# A nanobody against a phage head-tail connector protein

The surface that this nanobody covers is mostly helical, with a patch of aromatic side chains flanked by basic and acidic residues. It belongs to a phage gp6-like head-tail connector protein from Collinsella, and the sequence shown may be a single domain.

Target: MALVDKVRRKLRVIYRDDEVNERIDEIMEQADSDLRSMLGITEHSFTFEDGGTEQALFLAYCFYEWNDALDDFEVNYAEKIAKCRDRWLAVEYAQKAASAEL

Starting nanobody: QVQLQESGGGLVQAGGSLRLSCAVSGSSVDRFFMDWYRQAPGKQRELVASLNLRGRTKYADSVKGRFTITRDNAKNTVYLQMNSLKPEDTAVYYCHAFKDDPDRPGLIVDYWGQGTQVTVSS

Here is the predicted structure of the unmutated complex.
Amino acid sequence: MALVDKVRRKLRVIYRDDEVNERIDEIMEQADSDLRSMLGITEHSFTFEDGGTEQALFLAYCFYEWNDALDDFEVNYAEKIAKCRDRWLAVEYAQKAASAEL
Amino acid sequence: QVQLQESGGGLVQAGGSLRLSCAVSGSSVDRFFMDWYRQAPGKQRELVASLNLRGRTKYADSVKGRFTITRDNAKNTVYLQMNSLKPEDTAVYYCHAFKDDPDRPGLIVDYWGQGTQVTVSS
């Protein structure tokens, strides 16, 4: 199932008119950019299509933005965001350590 | 268990006012996005008003300026104040509550009331 289809299911959006599709695309682009910054994701090959905690946060972000409640996203997901960010920090540190040895 | 109970419907003449109530039991009302929907006979259910977690509101164009959604946390109740009523406002009005579940991503938890009839005579 494509990520956009998972977003539509989370939002319970049935209609596929152009205006709705454009709004969903805008929200998904915003989610991609904001979550990469928020989680410290610097790896260009990473995609939210791969599932896991990052995809769960992506879907939740889209849900809150669609319902005009994005201010509450970080509050409600603070623990999951922190755990995910810690994991990416560890990945970044390991990559820097490996490069320094070469 | 979360339950929603609407009240305040009835018969009213055009230009009149009604206030609908949606009493929430089993949870605090401020944990939910709260909606009012309506359905006229032979028509699709339509969103009328919504209230997010922080009290921000949205309205269908057909009711803007006439209807107001509010929340009373002390009474655990959401209201729909309907002013300047028109015959086309005649419908069954439904209260709807929903939220996401951070522990089960991909799920939306939602609840519906049984509906209350509003009839606006000309």

Numbering is sequential along each chain and follows no antibody scheme. Every structure and change in binding described here is predicted, and none is measured.

The binder's CDR3 loop lies across the target's Phe63, Tyr64 and Tyr77 and reaches Lys10 and Arg12. CDR1 packs on Phe63, Asn67 and Ala69, while CDR2 meets the acidic Asp68 and Asp72. Each trial mutates the template, the best design so far, and is compared with it. Mutated residues always belong to the binder.

## CDR3 and the aromatic patch

Trial 1 changes aspartate 100 to asparagine. Computationally, the variant binds less well than the template. Asp100, in CDR3, packs against the target's Phe63, Tyr64 and Tyr77 and hydrogen bonds to both tyrosines. The variant has no reliable pose, so its contacts are unknown. Asparagine keeps the shape but loses the charge, which suggests that the tyrosine hydroxyls favor a carboxylate as their partner.

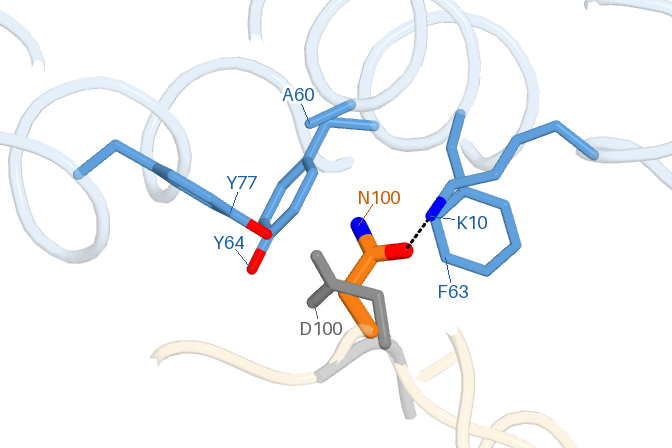
Aspartate 100 to asparagine near the target's Phe63, Tyr64 and Tyr77, with the old side chain gray, the new one orange and target residues blue. Here and below, any dashes link polar atoms that lie close in one sampled model; a bond that most other predictions lack is treated as absent in the text.

Trial 2 combines aspartate 100 to tryptophan with leucine 107 to threonine. The binder's predicted hold loosens, and its placement becomes uncertain. Tryptophan cannot reproduce the carboxylate's hydrogen bonding, whereas Leu107, also in CDR3, only grazes the target's Lys10. Position 100 is the likelier cause, but this trial cannot separate them.

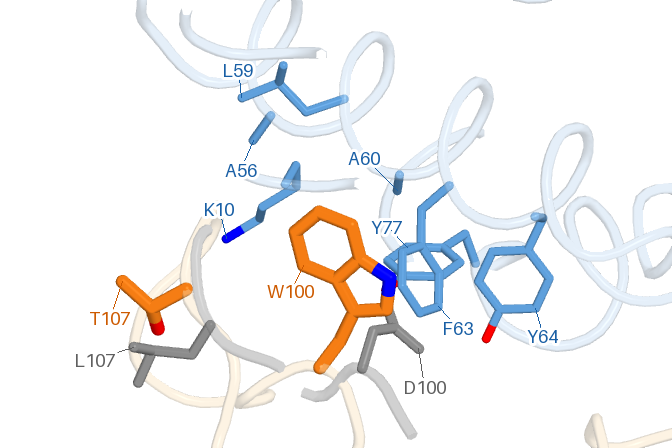
Aspartate 100 to tryptophan and leucine 107 to threonine, with target residues including Lys10, Phe63, Tyr64 and Tyr77.

Trial 3 pairs lysine 58 to aspartate with proline 102 to valine. Predicted affinity is roughly maintained, and the template stays. In CDR2, position 58 loses its faint contact with the target's Asp68. In CDR3, Val102 packs on Tyr77 as proline does and adds a backbone hydrogen bond to Lys80. However, the binder's Ile108 loses its packing on Lys10 and its backbone hydrogen bond to Arg12, so gains and losses may cancel.

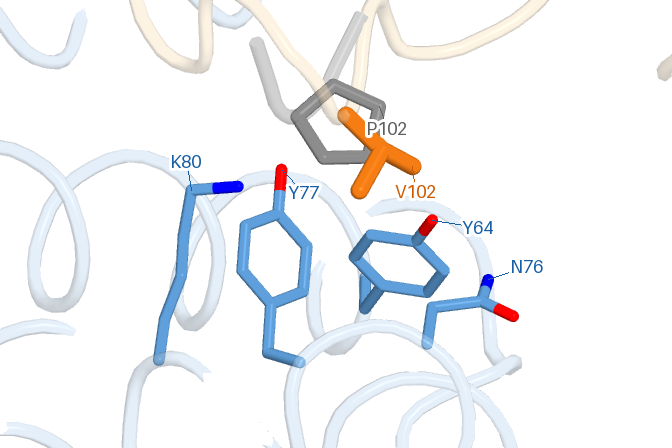
Proline 102 to valine beside the target's Tyr64, Asn76, Tyr77 and Lys80.

Trial 4 makes the mutations phenylalanine 33 to leucine and aspartate 100 to threonine. The computed effect on binding is negative, with no dependable pose. Phe33 supplies CDR1's packing on the target's Phe63, Asn67 and Ala69. Leucine lacks its flat ring, and threonine lacks the charge of Asp100, so either could be responsible.

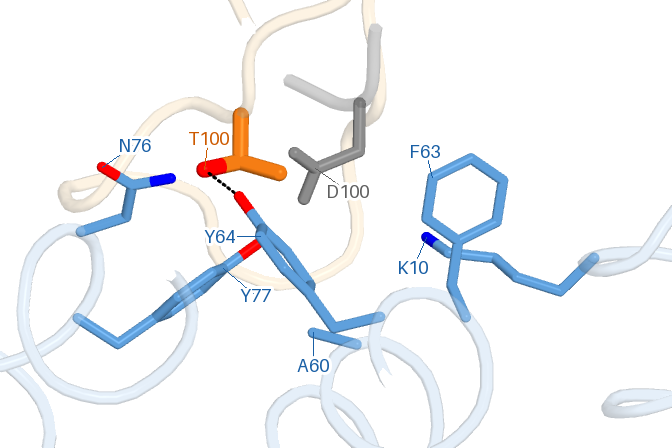
Aspartate 100 to threonine among the target's Lys10, Phe63, Tyr64 and Tyr77.

## CDR3 along Phe63

Trial 5 tests isoleucine 108 to glutamate. The variant is predicted to bind less strongly than the template and cannot be placed with confidence. Ile108 packs on the target's Lys10, Arg12 and Phe63, and its backbone hydrogen bonds to Arg12. An acid might seem suited to two basic neighbors, but lysine and arginine have long hydrocarbon stems, and this position probably relies on nonpolar packing.

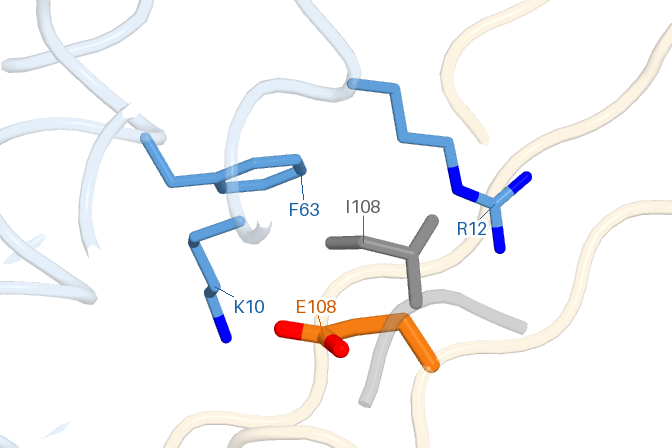
Isoleucine 108 to glutamate, laid onto the template's pose, with the target's Lys10, Arg12 and Phe63.

Trial 6 changes lysine 99 to proline. Modelled binding is reduced, and no clear pose emerges. Lys99 only brushes the target's Phe63, so its contacts do not explain the result. Proline restricts the backbone and removes an amide hydrogen, which may disturb the neighboring Phe98 and Asp100 of the binder.

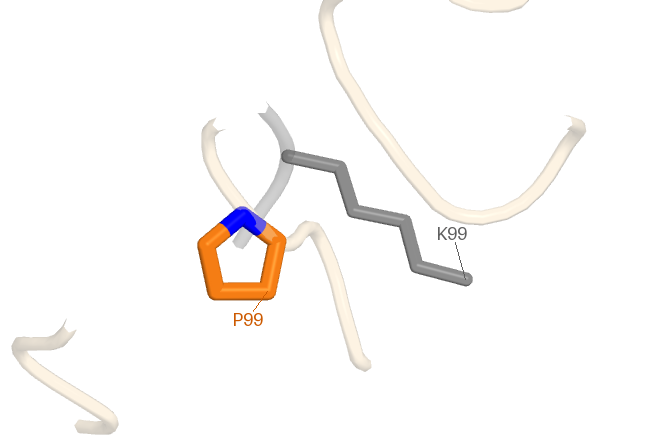
Lysine 99 to proline, with no target residue close enough to be drawn.

Trial 7 introduces aspartate 100 to arginine. In the prediction, this binder compares unfavorably with the template and lacks a settled pose. A short acid that hydrogen bonds to the target's Tyr64 and Tyr77 gives way to a long base. The reversed charge plausibly suits neither those hydroxyls nor the nearby Lys10.

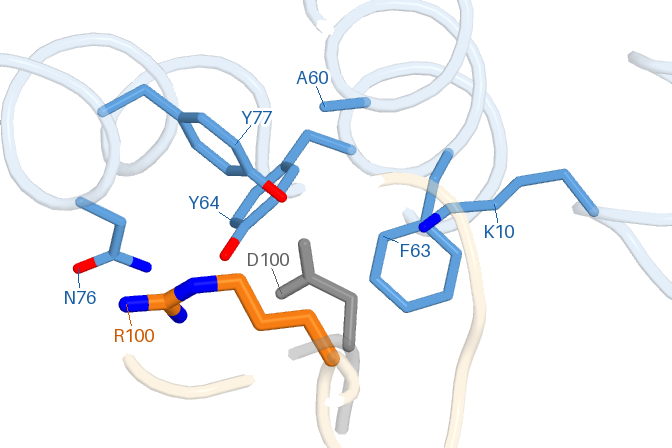
Aspartate 100 to arginine, laid onto the template's pose, near the target's Lys10, Phe63, Tyr64 and Tyr77.

## The CDR2 and CDR3 contacts

Trial 8 joins asparagine 52 to leucine with aspartate 100 to asparagine. The modelled grip weakens, and the pose is unresolved. Asn52, in CDR2, hydrogen bonds to the backbone of the target's Asp68, which a leucine side chain cannot do. Since Asn100 is unfavorable alone, the cost of Leu52 remains unknown.

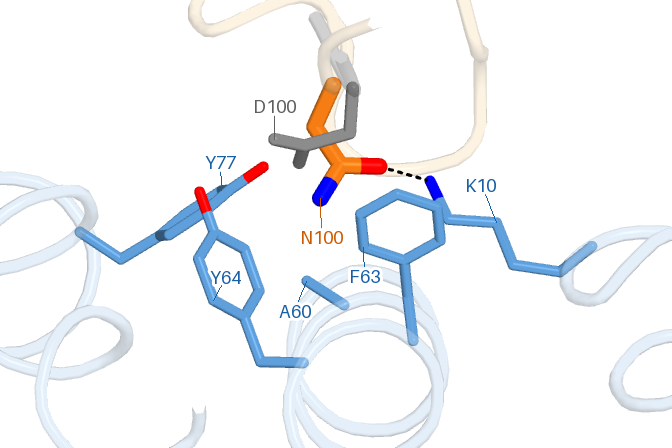
Aspartate 100 to asparagine, with the target's Lys10, Ala60, Phe63, Tyr64 and Tyr77.

Trial 9 combines leucine 53 to phenylalanine with aspartate 100 to asparagine. Computed affinity worsens, again without a trustworthy pose. Leu53, in CDR2, packs on the target's Asp72. Whatever a larger ring does there, it does not make up for the missing carboxylate at position 100.

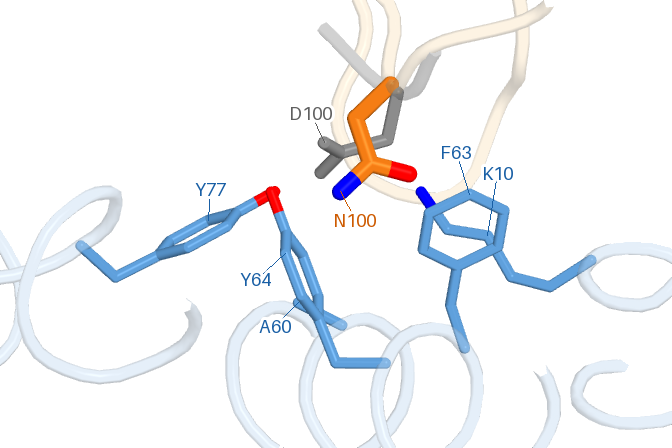
Aspartate 100 to asparagine, laid onto the template's pose, beside the target's Phe63, Tyr64 and Tyr77.

Trial 10 makes the single mutation aspartate 100 to tryptophan. Its predicted effect is negative, and the binder's position is uncertain. The substitution is therefore unfavorable even without the Thr107 of trial 2. Aromatic neighbors on the target apparently do not compensate for the bulk of an indole and the loss of the acid.

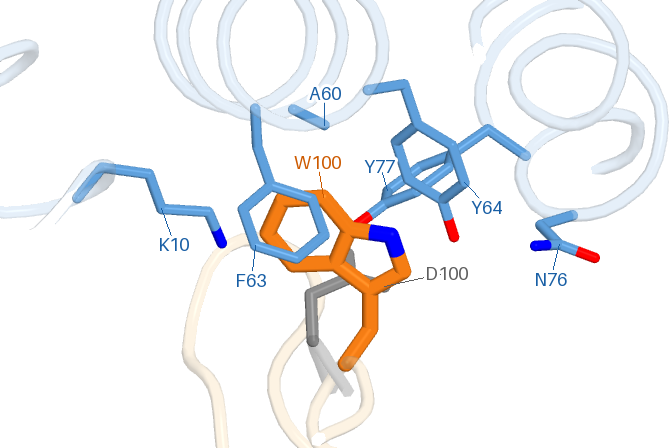
Aspartate 100 to tryptophan, laid onto the template's pose, among the target's Phe63, Tyr64 and Tyr77.

Trial 11 tests asparagine 52 to glycine with aspartate 100 to leucine. The variant is expected to bind more weakly than the template, and no firm pose is found. Glycine removes the side chain that meets the target's Asp68 backbone, and leucine offers no polar group to Tyr64 and Tyr77. Their separate effects are unknown.

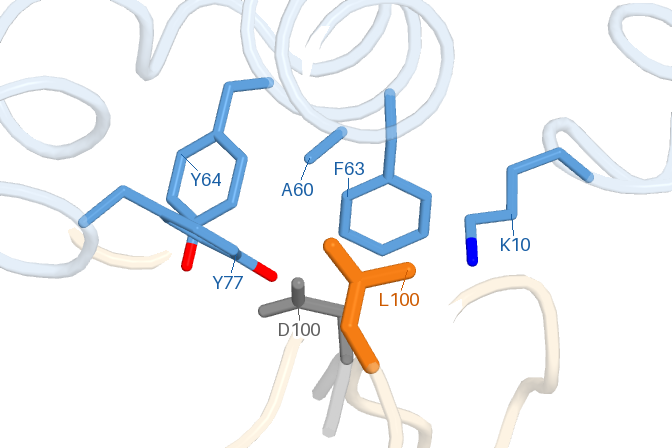
Aspartate 100 to leucine near the target's Lys10, Phe63, Tyr64 and Tyr77.

Trial 12 changes phenylalanine 98 to serine. Predicted binding falls, and the complex is poorly defined. Phe98, in CDR3, packs on the target's Phe63 and Asn67. Small, polar serine cannot cover the same surface, which suggests that a large nonpolar side chain matters here.

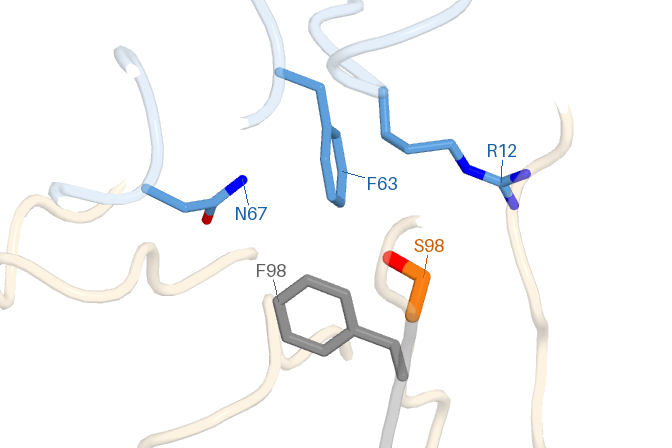
Phenylalanine 98 to serine beside the target's Arg12, Phe63 and Asn67.

Trial 13 pairs arginine 56 to tryptophan with aspartate 100 to arginine. Computationally, the binder fares worse than the template and has no convincing pose. Arg56, in CDR2, lightly touches the target's Asp68 and Asp71. Tryptophan removes a positive charge near these acids, but Arg100 is already unfavorable alone and could explain the result.

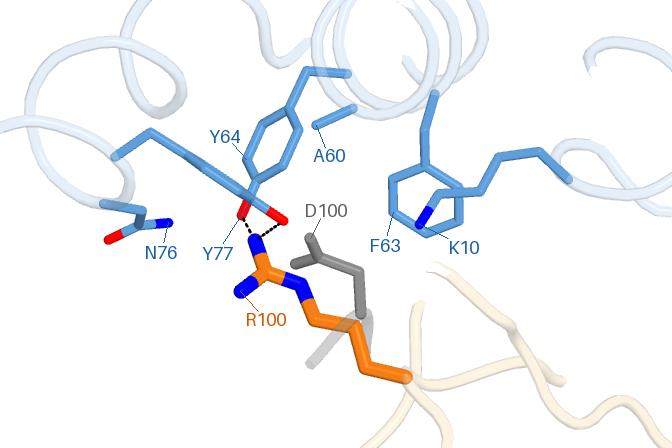
Aspartate 100 to arginine, with the target's Lys10, Phe63, Tyr64, Asn76 and Tyr77.

Trial 14 combines leucine 53 to serine with aspartate 100 to threonine. The predicted hold slackens, leaving the pose in doubt. Serine has less surface to pack against the target's Asp72, and threonine's neutral hydroxyl is probably a poor substitute for the carboxylate at Tyr64 and Tyr77. Neither mutation is isolated.

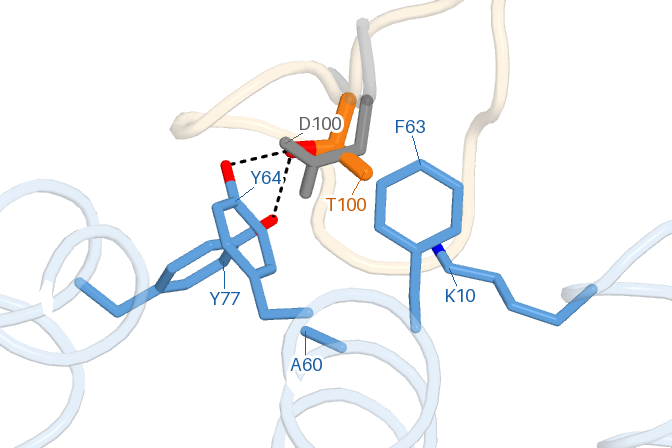
Aspartate 100 to threonine near the target's Ala60, Phe63, Tyr64 and Tyr77.

Trial 15 introduces aspartate 100 to phenylalanine. Modelled affinity declines, with no reliable placement. A phenyl ring could pack against the target's aromatic patch but cannot replace the hydrogen bonds to its tyrosines. Losing the carboxylate is the feature shared by every substitution at this position, and so the simplest explanation.

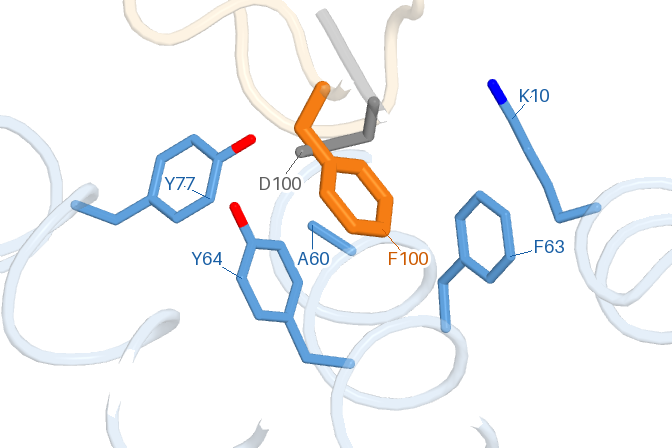
Aspartate 100 to phenylalanine among the target's Phe63, Tyr64 and Tyr77.

## CDR2 and the acidic edge

Trial 16 changes arginine 54 to asparagine. The computed effect is about neutral, and the template stays. Arg54 packs on the target's Asp72 and forms a salt bridge with it. Asn54 keeps the packing and makes a backbone hydrogen bond instead, while the binder's Arg56 gains a hydrogen bond to the Asp68 backbone. The salt bridge thus appears replaceable.

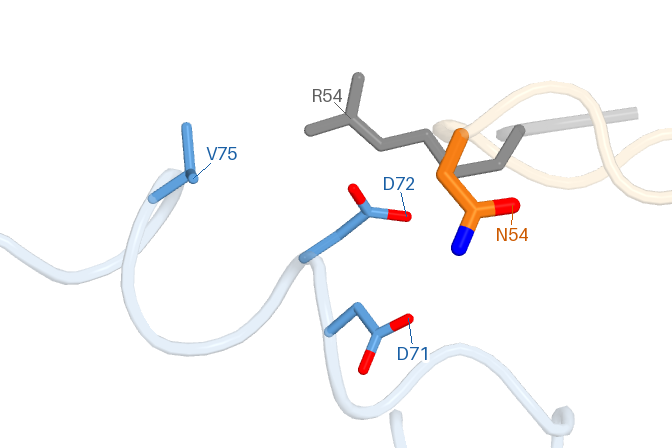
Arginine 54 to asparagine beside the target's Asp71, Asp72 and Val75.

Trial 17 tests arginine 54 to histidine with arginine 56 to lysine. The variant is predicted to bind more strongly and becomes the template. His54 still packs on the target's Asp72, with a hydrogen bond replacing the salt bridge. Lys56 packs on Asp68, which arginine only grazes. Farther away, the binder's Pro102 gains a backbone hydrogen bond to Lys80, and Ile108 loses its own to Arg12. The shorter side chains may fit the acidic edge better, though neither can be credited alone.

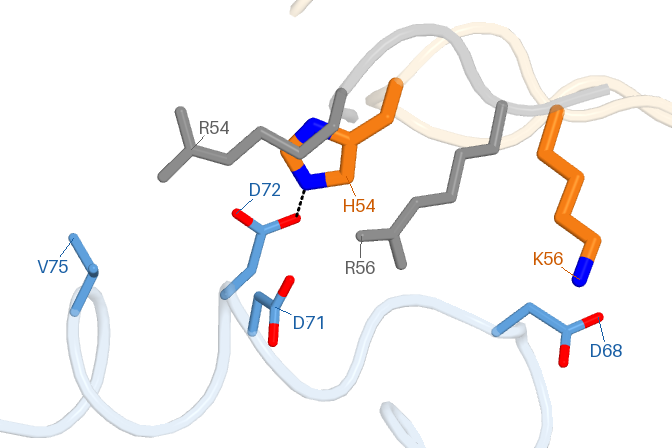
Arginine 54 to histidine and arginine 56 to lysine, with the target's Asp68, Asp71, Asp72 and Val75.

## CDR3 against Tyr77 and Phe63

Trial 18 changes proline 102 to methionine. Predicted binding is greatly enhanced, and this variant, retaining His54 and Lys56, becomes the template. Met102 packs on the target's Tyr77 as proline does, but the backbone hydrogen bond to Lys80 disappears, so the contacts alone do not explain the gain. A long, flexible side chain may fit the ring better than proline or valine, although valine appears only with another mutation in an earlier template.

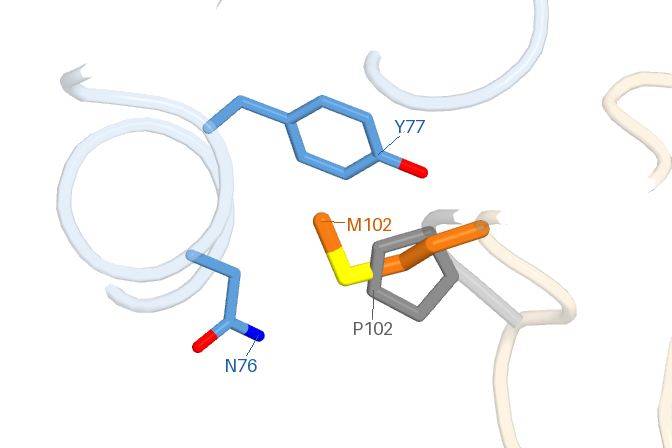
Proline 102 to methionine beside the target's Asn76 and Tyr77.

Trial 19 combines phenylalanine 98 to histidine with aspartate 100 to asparagine. Computationally, the variant binds far less well than the template, and its pose is uncertain. Histidine puts a smaller, more polar ring where Phe98 packs on the target's Phe63 and Asn67. In this template Asp100 forms a salt bridge with Lys10 as well as hydrogen bonding to the tyrosines, so removing its charge may cost more. Either mutation could contribute.

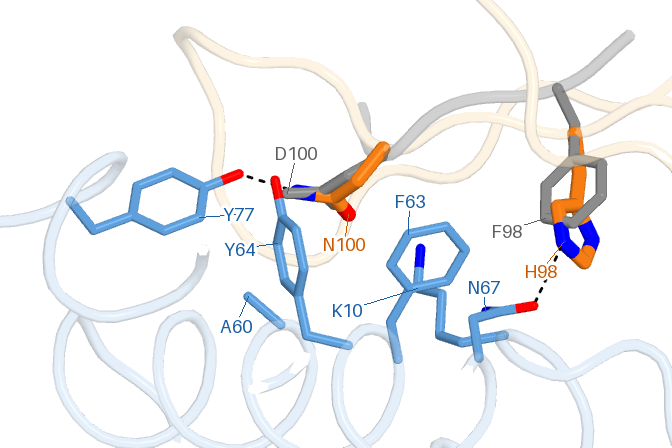
Phenylalanine 98 to histidine and aspartate 100 to asparagine, with the target's Lys10, Phe63, Tyr64, Asn67 and Tyr77.

## The whole interface

The best design comes from trial 18 and carries arginine 54 to histidine, arginine 56 to lysine and proline 102 to methionine. It is predicted to bind far better than the starting nanobody, with a confidently modelled interface.

Final nanobody: QVQLQESGGGLVQAGGSLRLSCAVSGSSVDRFFMDWYRQAPGKQRELVASLNLHGKTKYADSVKGRFTITRDNAKNTVYLQMNSLKPEDTAVYYCHAFKDDMDRPGLIVDYWGQGTQVTVSS

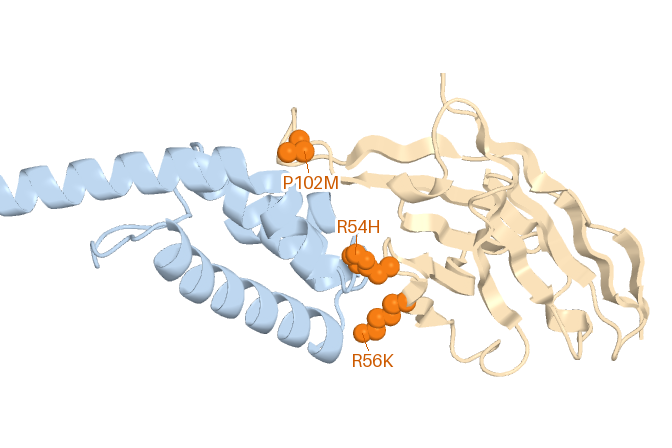
The final complex, with the target pale blue, the binder pale orange and side chains that differ from the start as orange spheres.

At the center, the predictions favor keeping the binder's Asp100, whose carboxylate meets the target's Tyr64, Tyr77 and Lys10. Around it they favor large nonpolar side chains: Phe98 on Phe63, Ile108 on Lys10, Arg12 and Phe63, and Met102 on Tyr77. The binder's Phe33 also packs on the aromatic patch, and its Asp110 pairs with Arg12, though neither is tested alone.

At the acidic edge, the favored design offers hydrogen bond donors and positive charge. The binder's His54 hydrogen bonds to Asp72, its Asn52 meets the Asp68 backbone, and its Lys56 and Lys58 form salt bridges with Asp68.

The predictions argue against a small polar residue at binder position 98, proline at 99, glutamate at 108 and, most consistently, any neutral or basic replacement tried for Asp100.